Student: What surface does this 80-residue minibinder cover on its target, a DUF4258 domain-containing protein from the Parcubacteria group?

The target sequence is: MQFKFPKNDAKYYWTNHVGRKMMFYGLSADRIKRVMRSPTRSEKGVAEGTIAVMQPVRLTSFAQGKPAWKEEIWVMYQAPSKRGKGRKIIITAWRYPGISPVRDEIPIPADILEELKREGIINNLG

The starting binder is: GPLTKDELSARLVFLMRKFMRGAPSAEAIQMVNEVFDAYFVGKDPREAYRILEKYRDRLPEYRKQIEEMMEVLKQAIELQ

Predicted complex (target, then binder):
């Protein structure tokens, strides 16, 4: 296994936080980029101006048109400003076991939420 | 024989994942984050080693795991 912290470029800024989650969950930069380019779900993130996106992995067969899977990859990022300036800021990523329910709240792990609060990326939720 | 840089980095990732799966204390999680930032972001195995030395004294309950990571970093320093 060869983990390398991804290089920032004109399109993507990789935070230390997402780097640590990439190491922990075994997520490559190419995989994270694919989730952002072709998400199955796109939701508001937990911080203002952020987007949380998902692709399923380990798809299972369903007859009759309803997909199922054994895992999801989630990525939360801040989109560039409206005039196209700036980069996507990749804030965090995680794996969710199974099929997450479609609800108002994204299935962000509690430890990630706590880390983002401590780092000042999101406000405390009161 | 001695491990390559990539093998040492893979060994460090293995140890850090194992440590985190043990649900360590909040201070120990902070240690792992600081080591990650020094080694993988800062590319500074000497700083990562110094961080572990500091935490080894503060977190005696994790000394064995900390020393395992320190041994990997000692070898990484020798390759510089």
């Amino acid at each position: 296994m060869q983990f390398k912290f991804p290089k920032n470029d004109a399109k993507y800024y990789w935070t230390n936080h997402v780097g640590r989650k990439m190491m922990f969950y075994g997520l490559s930069a190419d995989r994270i980029k694919r989730v952002m380019r072709s998400p199955t779900r796109s939701e508001k993130g937990v911080a203002e101006g952020t987007i949380a996106v998902m692709q399923p992995v380990r798809l299972t067969s369903f007859a009759q048109g309803k997909p199922a899977w054994k895992e999801e990859i989630w990525v939360m990022y801040q989109a560039p400003s409206k005039r196209g300036k700036g980069r996507k800021i990749i804030i965090t990523a995680w794996r969710y076991p199974g099929i997450s329910p479609v609800r108002d709240e994204i299935p962000i792990p509690a430890d990630i939420l706590e880390e983002l609060k401590r780092e000042g990326i999101i406000n405390n939720l009161g | 024989g001695p491990l390559t840089k990539d093998e040492l980095s893979a060994r460090l990732v293995f140890l850090m994942r194992k440590f985190m799966r043990g649900a360590p204390s909040a201070e120990a999680i902070q240690m792992v984050n600081e080591v990650f930032d020094a080694y993988f972001v800062g590319k500074d195995p000497r700083e990562a080693y110094r961080i572990l030395e500091k935490y080894r004294d503060r977190l005696p309950e994790y000394r064995k795991q900390i020393e395992e990571m320190m041994e990997v970093l000692k070898q990484a320093i020798e390759l510089q």

Tutor: It covers a largely hydrophobic patch formed by the target's loop residues F3 and F5 and helical residues G19, M23 and F24, with polar N16 and R20 alongside. From binder helix 1, V13, M16 and R17 meet target M23, M20 meets F24, and D6 pairs with K4. From helix 2, F36, F40 and V41 cover the loop phenylalanines, while N33 and D37 engage target R20. All structures and binding outcomes here are computational estimates, not measurements. Each variant is compared with the best design so far, the template.

Student: True or false: the binder with K to E at position 5, A to K at position 26 and V to I at position 72 binds less tightly than the start.

Tutor: False; it is predicted to bind more tightly, and becomes the template. On helix 2, K26 forms a salt bridge with target E114, where alanine has no lasting contact. Binder positions 5 and 72 have no stable partner on the target before or after. The replacements come together, so none can take the credit alone.

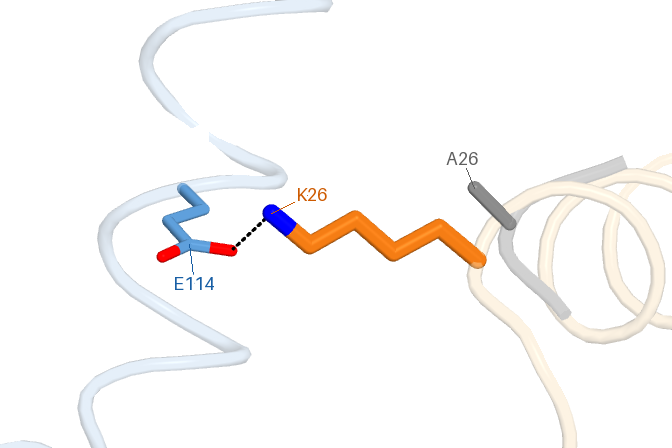
A to K at position 26 beside target E114, with the old side chain gray, the new one orange and the target's residues blue. Throughout, dashed lines are the polar contacts of just the one model drawn; the discussion ignores those that don't recur across predictions.

Student: Could V to A at position 13, N to L at position 33 and F to M at position 36 give a tighter hold?

Tutor: No, the predicted hold is far looser, with no reliable placement on the target. In the template, V13 touches target M23, N33 touches R20, and F36 nestles among F3, F5, G19, R20 and M23. Shrinking the valine and removing the ring may leave that surface poorly filled.

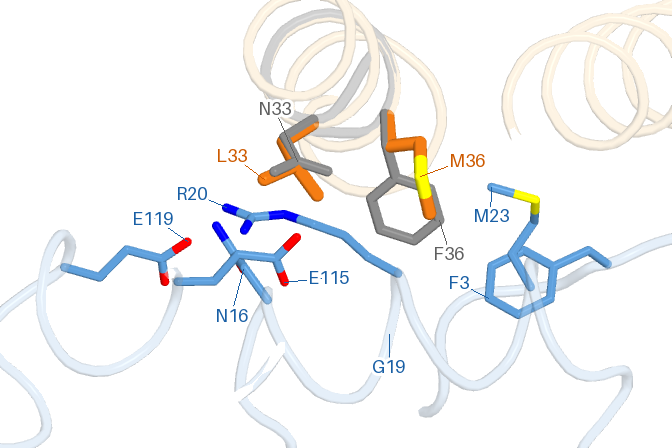
F to M at position 36 and N to L at position 33, overlaid on the earlier pose near target F3, R20 and M23.

Student: Are M to R at position 16, N to D at position 33 and D to M at position 37 expected to increase affinity?

Tutor: No; a large decrease is expected, and no dependable complex emerges. Methionine cannot reproduce D37's salt bridge to target R20, and arginine brings a charge where M16 lies against target M23. Either could hurt, and the new acid at position 33 apparently does not compensate.

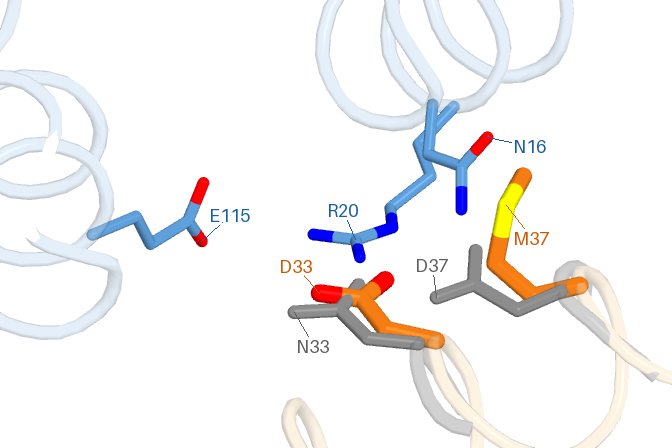
D to M at position 37 and N to D at position 33, overlaid on the earlier pose near target N16, R20 and E115.

Student: Will the target be bound less tightly after D to E at position 37?

Tutor: Yes, much less tightly, by prediction. Glutamate keeps the salt bridge to target R20, and binder N33 gains a hydrogen bond to that arginine, but the packing against target N16 disappears. Charge alone seems insufficient: the shorter aspartate probably fits both neighbours at once.

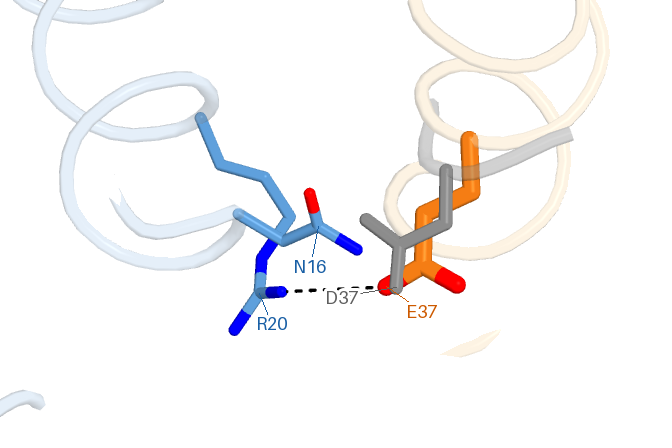
D to E at position 37, with target N16 and R20.

Student: With F to Q at position 36, does the binder become less sticky toward the target?

Tutor: Yes, far less sticky in the model. The binder sits differently, with Q36 touching target F5 and hydrogen bonding to N8, Y13 and the backbone of W14. Those polar bonds appear to be a poor trade for the ring's packing against target F3, G19, R20 and M23.

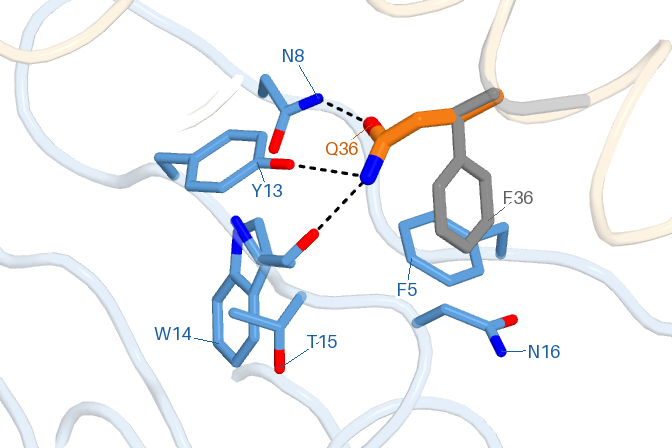
F to Q at position 36, with the old binder overlaid on the new pose near target F5, N8, Y13 and W14.

Student: True or false: K to S at position 26 weakens binding.

Tutor: False; predicted binding is roughly equal, and the template keeps K26. Serine gives up the salt bridge to target E114, which suggests that this pairing adds little, perhaps because water competes for both charges.

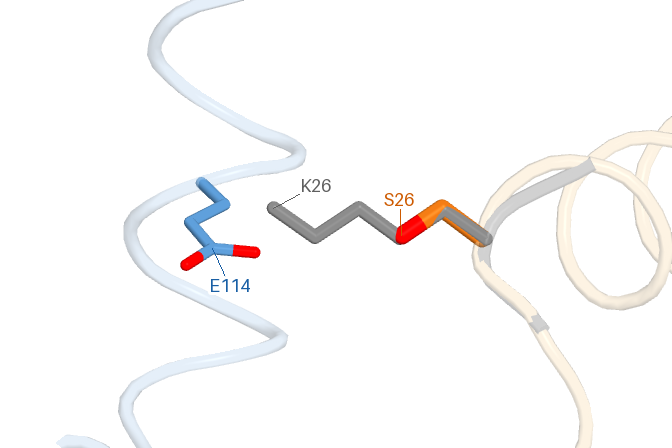
K to S at position 26, with target E114.

Student: Could N to F at position 33 tighten the hold?

Tutor: Yes, a tighter hold is predicted, and F33 joins the template. Asparagine rests against target R20, while phenylalanine reaches E115 as well. Charged residues have hydrocarbon stems, and a broad, flat ring plausibly covers them better than a small amide does.

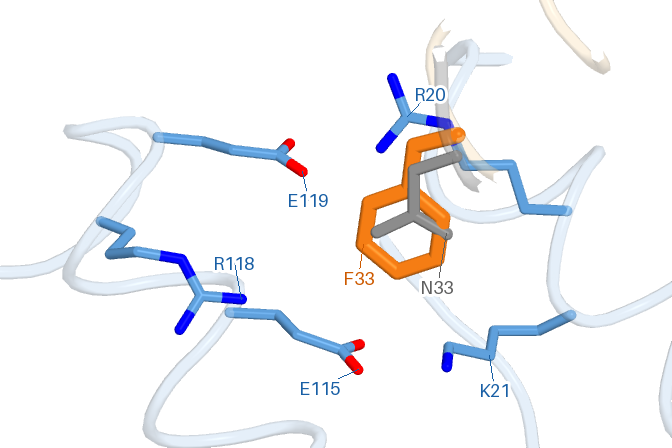
N to F at position 33, with target R20, K21 and E115.

Student: Should we expect higher affinity from M to F at position 16, K to F at position 26 and F to L at position 36?

Tutor: No; much lower affinity is expected, and the binder's placement is uncertain. The replacements alter the contact with target M23, remove the charge facing E114 and take away the F36 ring. Since serine is tolerated at position 26, the missing salt bridge is an unlikely explanation.

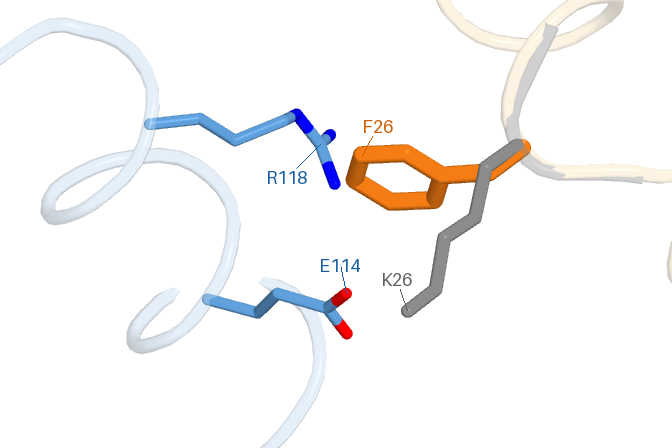
K to F at position 26, overlaid on the earlier pose near target E114 and R118.

Student: Will binding be looser after F to Q at position 36 and F to Y at position 40?

Tutor: Yes, it is computed to be far looser, with no trustworthy arrangement. Glutamine at 36 is already damaging alone in an earlier template. Tyrosine adds a hydroxyl to the ring that lies against target F3, but its own effect cannot be separated here.

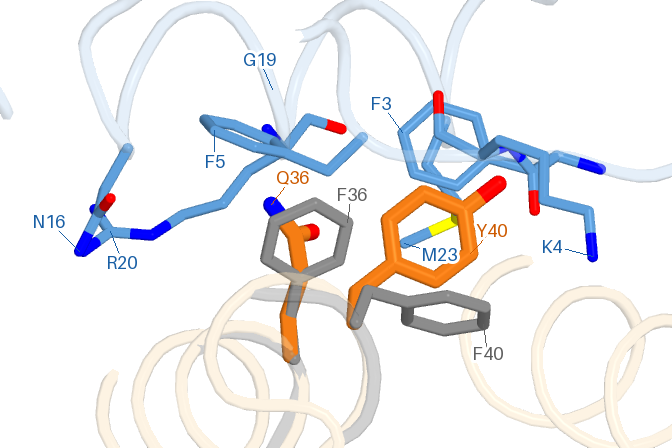
F to Q at position 36 and F to Y at position 40, overlaid on the earlier pose near target F3, F5 and M23.

Student: With F to W at position 33 and F to Y at position 36, is the binder less sticky?

Tutor: Yes, it is predicted to be much less sticky, and finds no clear seat. Both residues stay aromatic, but tryptophan adds bulk beside target R20 and E115, and tyrosine brings a hydroxyl toward the patch around F3, F5 and M23. At least one site seems to need more than just a ring.

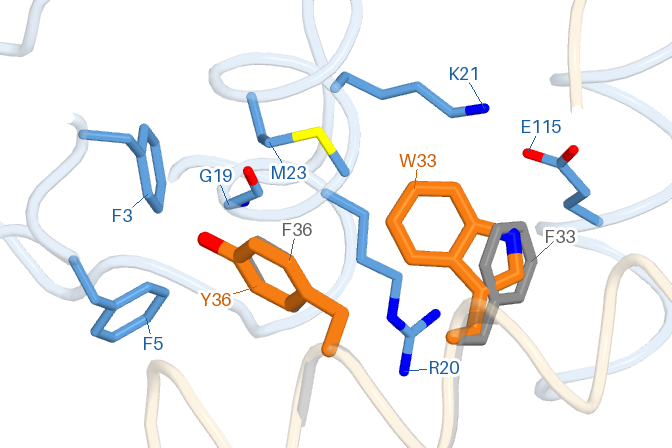
F to Y at position 36 and F to W at position 33, overlaid on the earlier pose near target F3, R20, M23 and E115.

Student: True or false: M to L at position 16, K to N at position 26 and F to L at position 36 give weaker binding than the template.

Tutor: True, far weaker in the prediction, with no credible docking. Leucine keeps positions 16 and 36 hydrophobic, but its branched shape may fit around target M23 less well than flexible methionine and flat phenylalanine. Asparagine also removes the charge facing target E114.

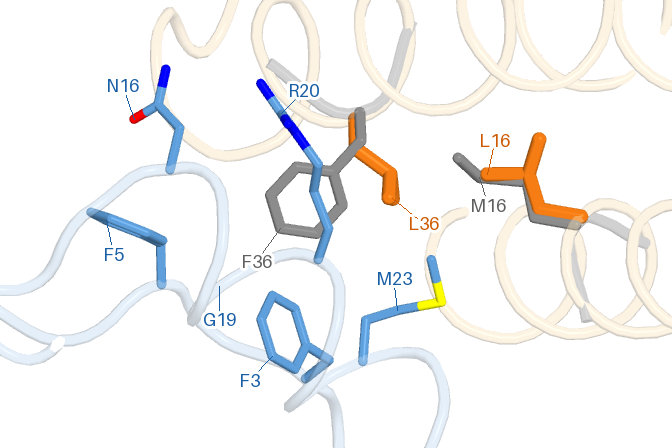
F to L at position 36 and M to L at position 16, overlaid on the earlier pose near target F3, F5 and M23.

Student: Could F to L at position 33 alone give a firmer hold?

Tutor: No, the modelled hold is far looser, and the complex is poorly defined. Leucine may be unable to span target R20 and E115 as the ring does. That is only a partial explanation, since the original asparagine supports a defined complex without reaching E115.

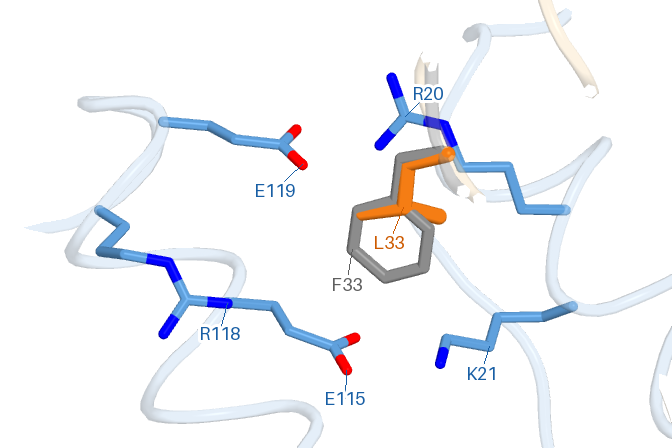
F to L at position 33, overlaid on the earlier pose near target R20 and E115.

Student: Is affinity expected to rise with R to Y at position 17, M to Q at position 20 and F to V at position 33?

Tutor: No; a steep fall is expected, with no settled binding mode. In the template, R17 touches target M23 and hydrogen bonds to the backbone of F24, while binder M20 lies against F24. Both are replaced along with the F33 ring, so the helix 1 replacements cannot be judged separately.

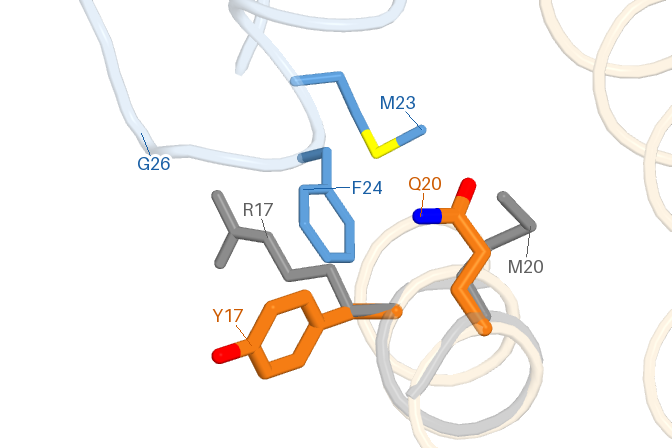
R to Y at position 17 and M to Q at position 20, overlaid on the earlier pose near target M23, F24 and G26.

Student: Will the target be held less tightly after I to T at position 29 and R to K at position 56?

Tutor: No, more tightly according to the prediction, and both enter the template. Position 29 only grazes target E115 before and after, and position 56, on helix 3, makes no lasting contact. Binder R17 even loses its hydrogen bond to the backbone of target F24. The contacts do not explain this gain.

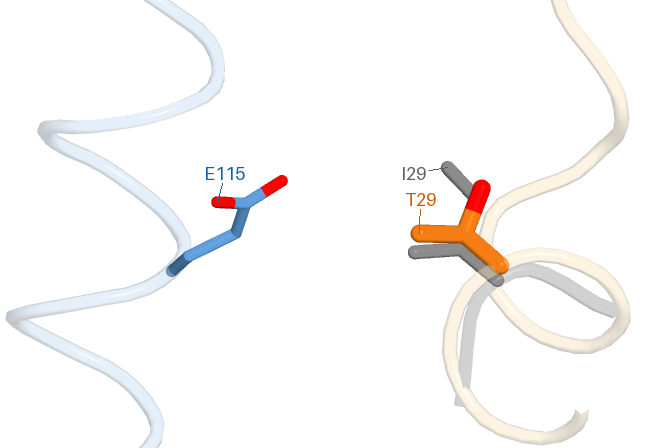
I to T at position 29, with target E115.

Student: Does the binder lose stickiness with F to Y at position 33 and D to I at position 37?

Tutor: Yes, a great deal in the model, which cannot place it reliably. Isoleucine can supply neither D37's hydrogen bond to target N16 nor its salt bridge to R20. That is a plausible cause, though the added hydroxyl at position 33 may contribute.

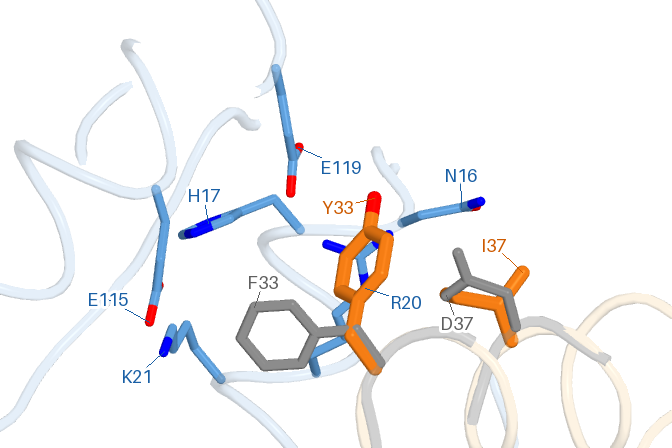
F to Y at position 33 and D to I at position 37, overlaid on the earlier pose near target N16, R20 and E115.

Student: True or false: the variant with F to Q at position 33 binds less tightly than the template.

Tutor: True, predicted binding is much weaker, with no convincing placement. A polar amide might seem suited to target R20 and E115, but the result suggests that the ring's packing surface matters more there than the chance of hydrogen bonds.

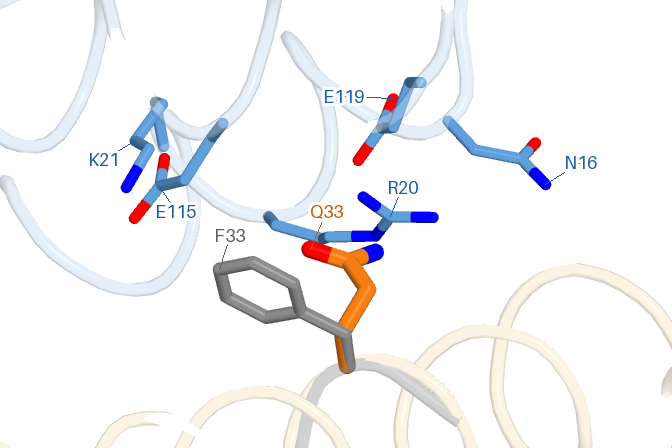
F to Q at position 33, overlaid on the earlier pose near target R20 and E115.

Student: Could K to P at position 26 strengthen the hold?

Tutor: No, the computed hold is far looser, and the docking is uncertain. Serine gives up the same salt bridge to target E114 at little cost, so the backbone is the likelier problem. Proline is rigid and lacks an amide hydrogen, which may distort this part of helix 2.

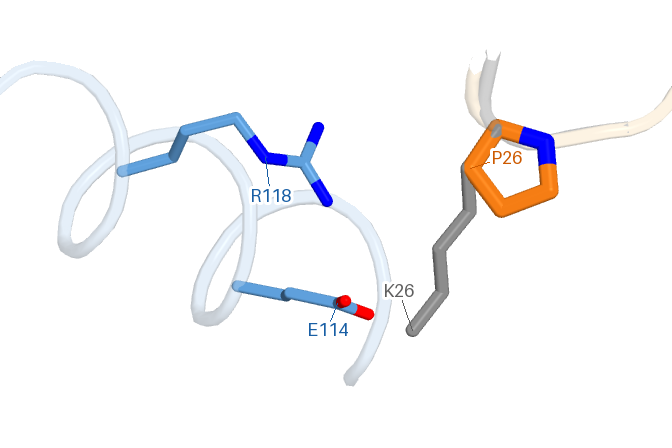
K to P at position 26, overlaid on the earlier pose near target E114 and R118.

Student: Is D to E at position 37 expected to increase affinity in the current template?

Tutor: No; a large decrease is expected again, this time without a well-defined complex. D37 hydrogen bonds to target N16 while pairing with R20, and an extra methylene probably pushes the carboxylate out of that arrangement.

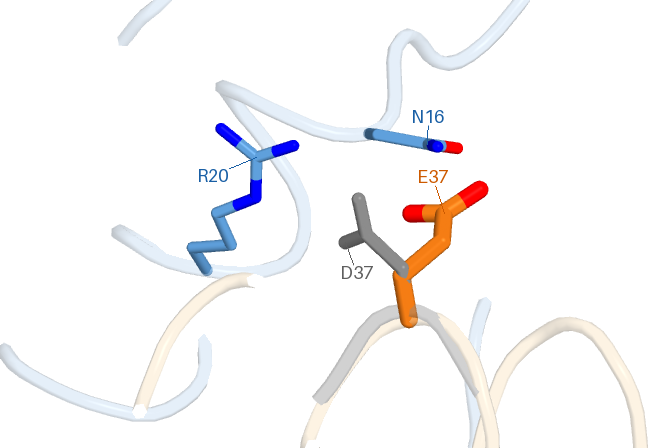
D to E at position 37, overlaid on the earlier pose near target N16 and R20.

Student: Will the target be bound less tightly after F to A at position 33?

Tutor: Yes, far less tightly, as modelled. Alanine still touches target R20 but no longer reaches E115, and a new hydrogen bond from binder D6 to target Q2 does not make up the difference. A methyl group presumably covers too little surface.

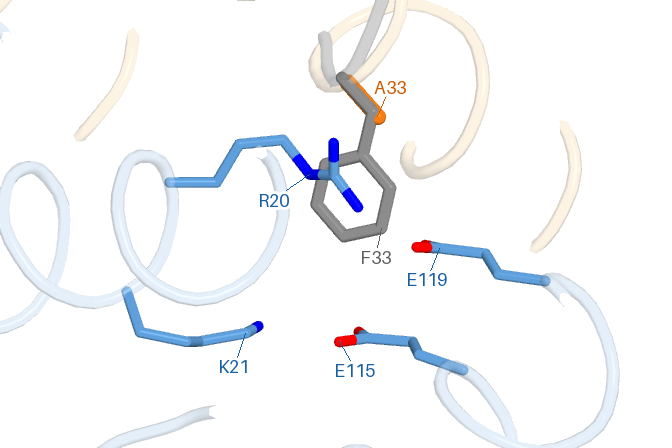
F to A at position 33, with target R20 and E115.

Student: Which design comes out best overall?

Tutor: It carries K to E at position 5, A to K at position 26, I to T at position 29, N to F at position 33, R to K at position 56 and V to I at position 72. It is predicted to bind far better than the start, with a confidently modelled interface.

Its sequence is: GPLTEDELSARLVFLMRKFMRGAPSKEATQMVFEVFDAYFVGKDPREAYRILEKYKDRLPEYRKQIEEMMEILKQAIELQ

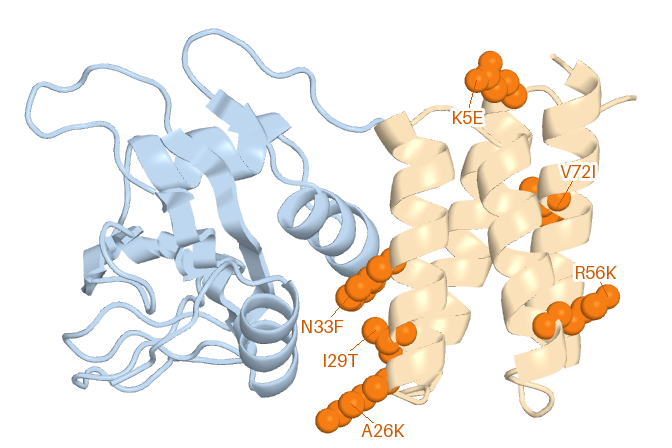
The whole final complex, with the target pale blue, the binder pale orange and the side chains that differ from the start as orange spheres.

Student: What does this target want from a binder?

Tutor: The predictions favor a closely fitted face on helix 2: phenylalanine at 36 among target F3, F5, G19, R20 and M23, phenylalanine at 33 across R20 and E115, and a short acid, aspartate, at 37 to engage N16 and R20.

Around that core, binder F40 and V41 cover target F3 and F5, binder V13, M16, R17 and M20 cover target M23 and F24, and binder D6 pairs with target K4. These mostly nonpolar contacts look worth keeping, although no variant tests them singly. Position 26 accepts lysine or serine about equally.

The predictions argue against proline at 26, leucine, glutamine or alanine at 33, and glutamine at 36; every combination that replaces F36 also fares badly. Even glutamate at 37 is disfavored, so preserve each core side chain's length and shape as well as its charge or hydrophobicity.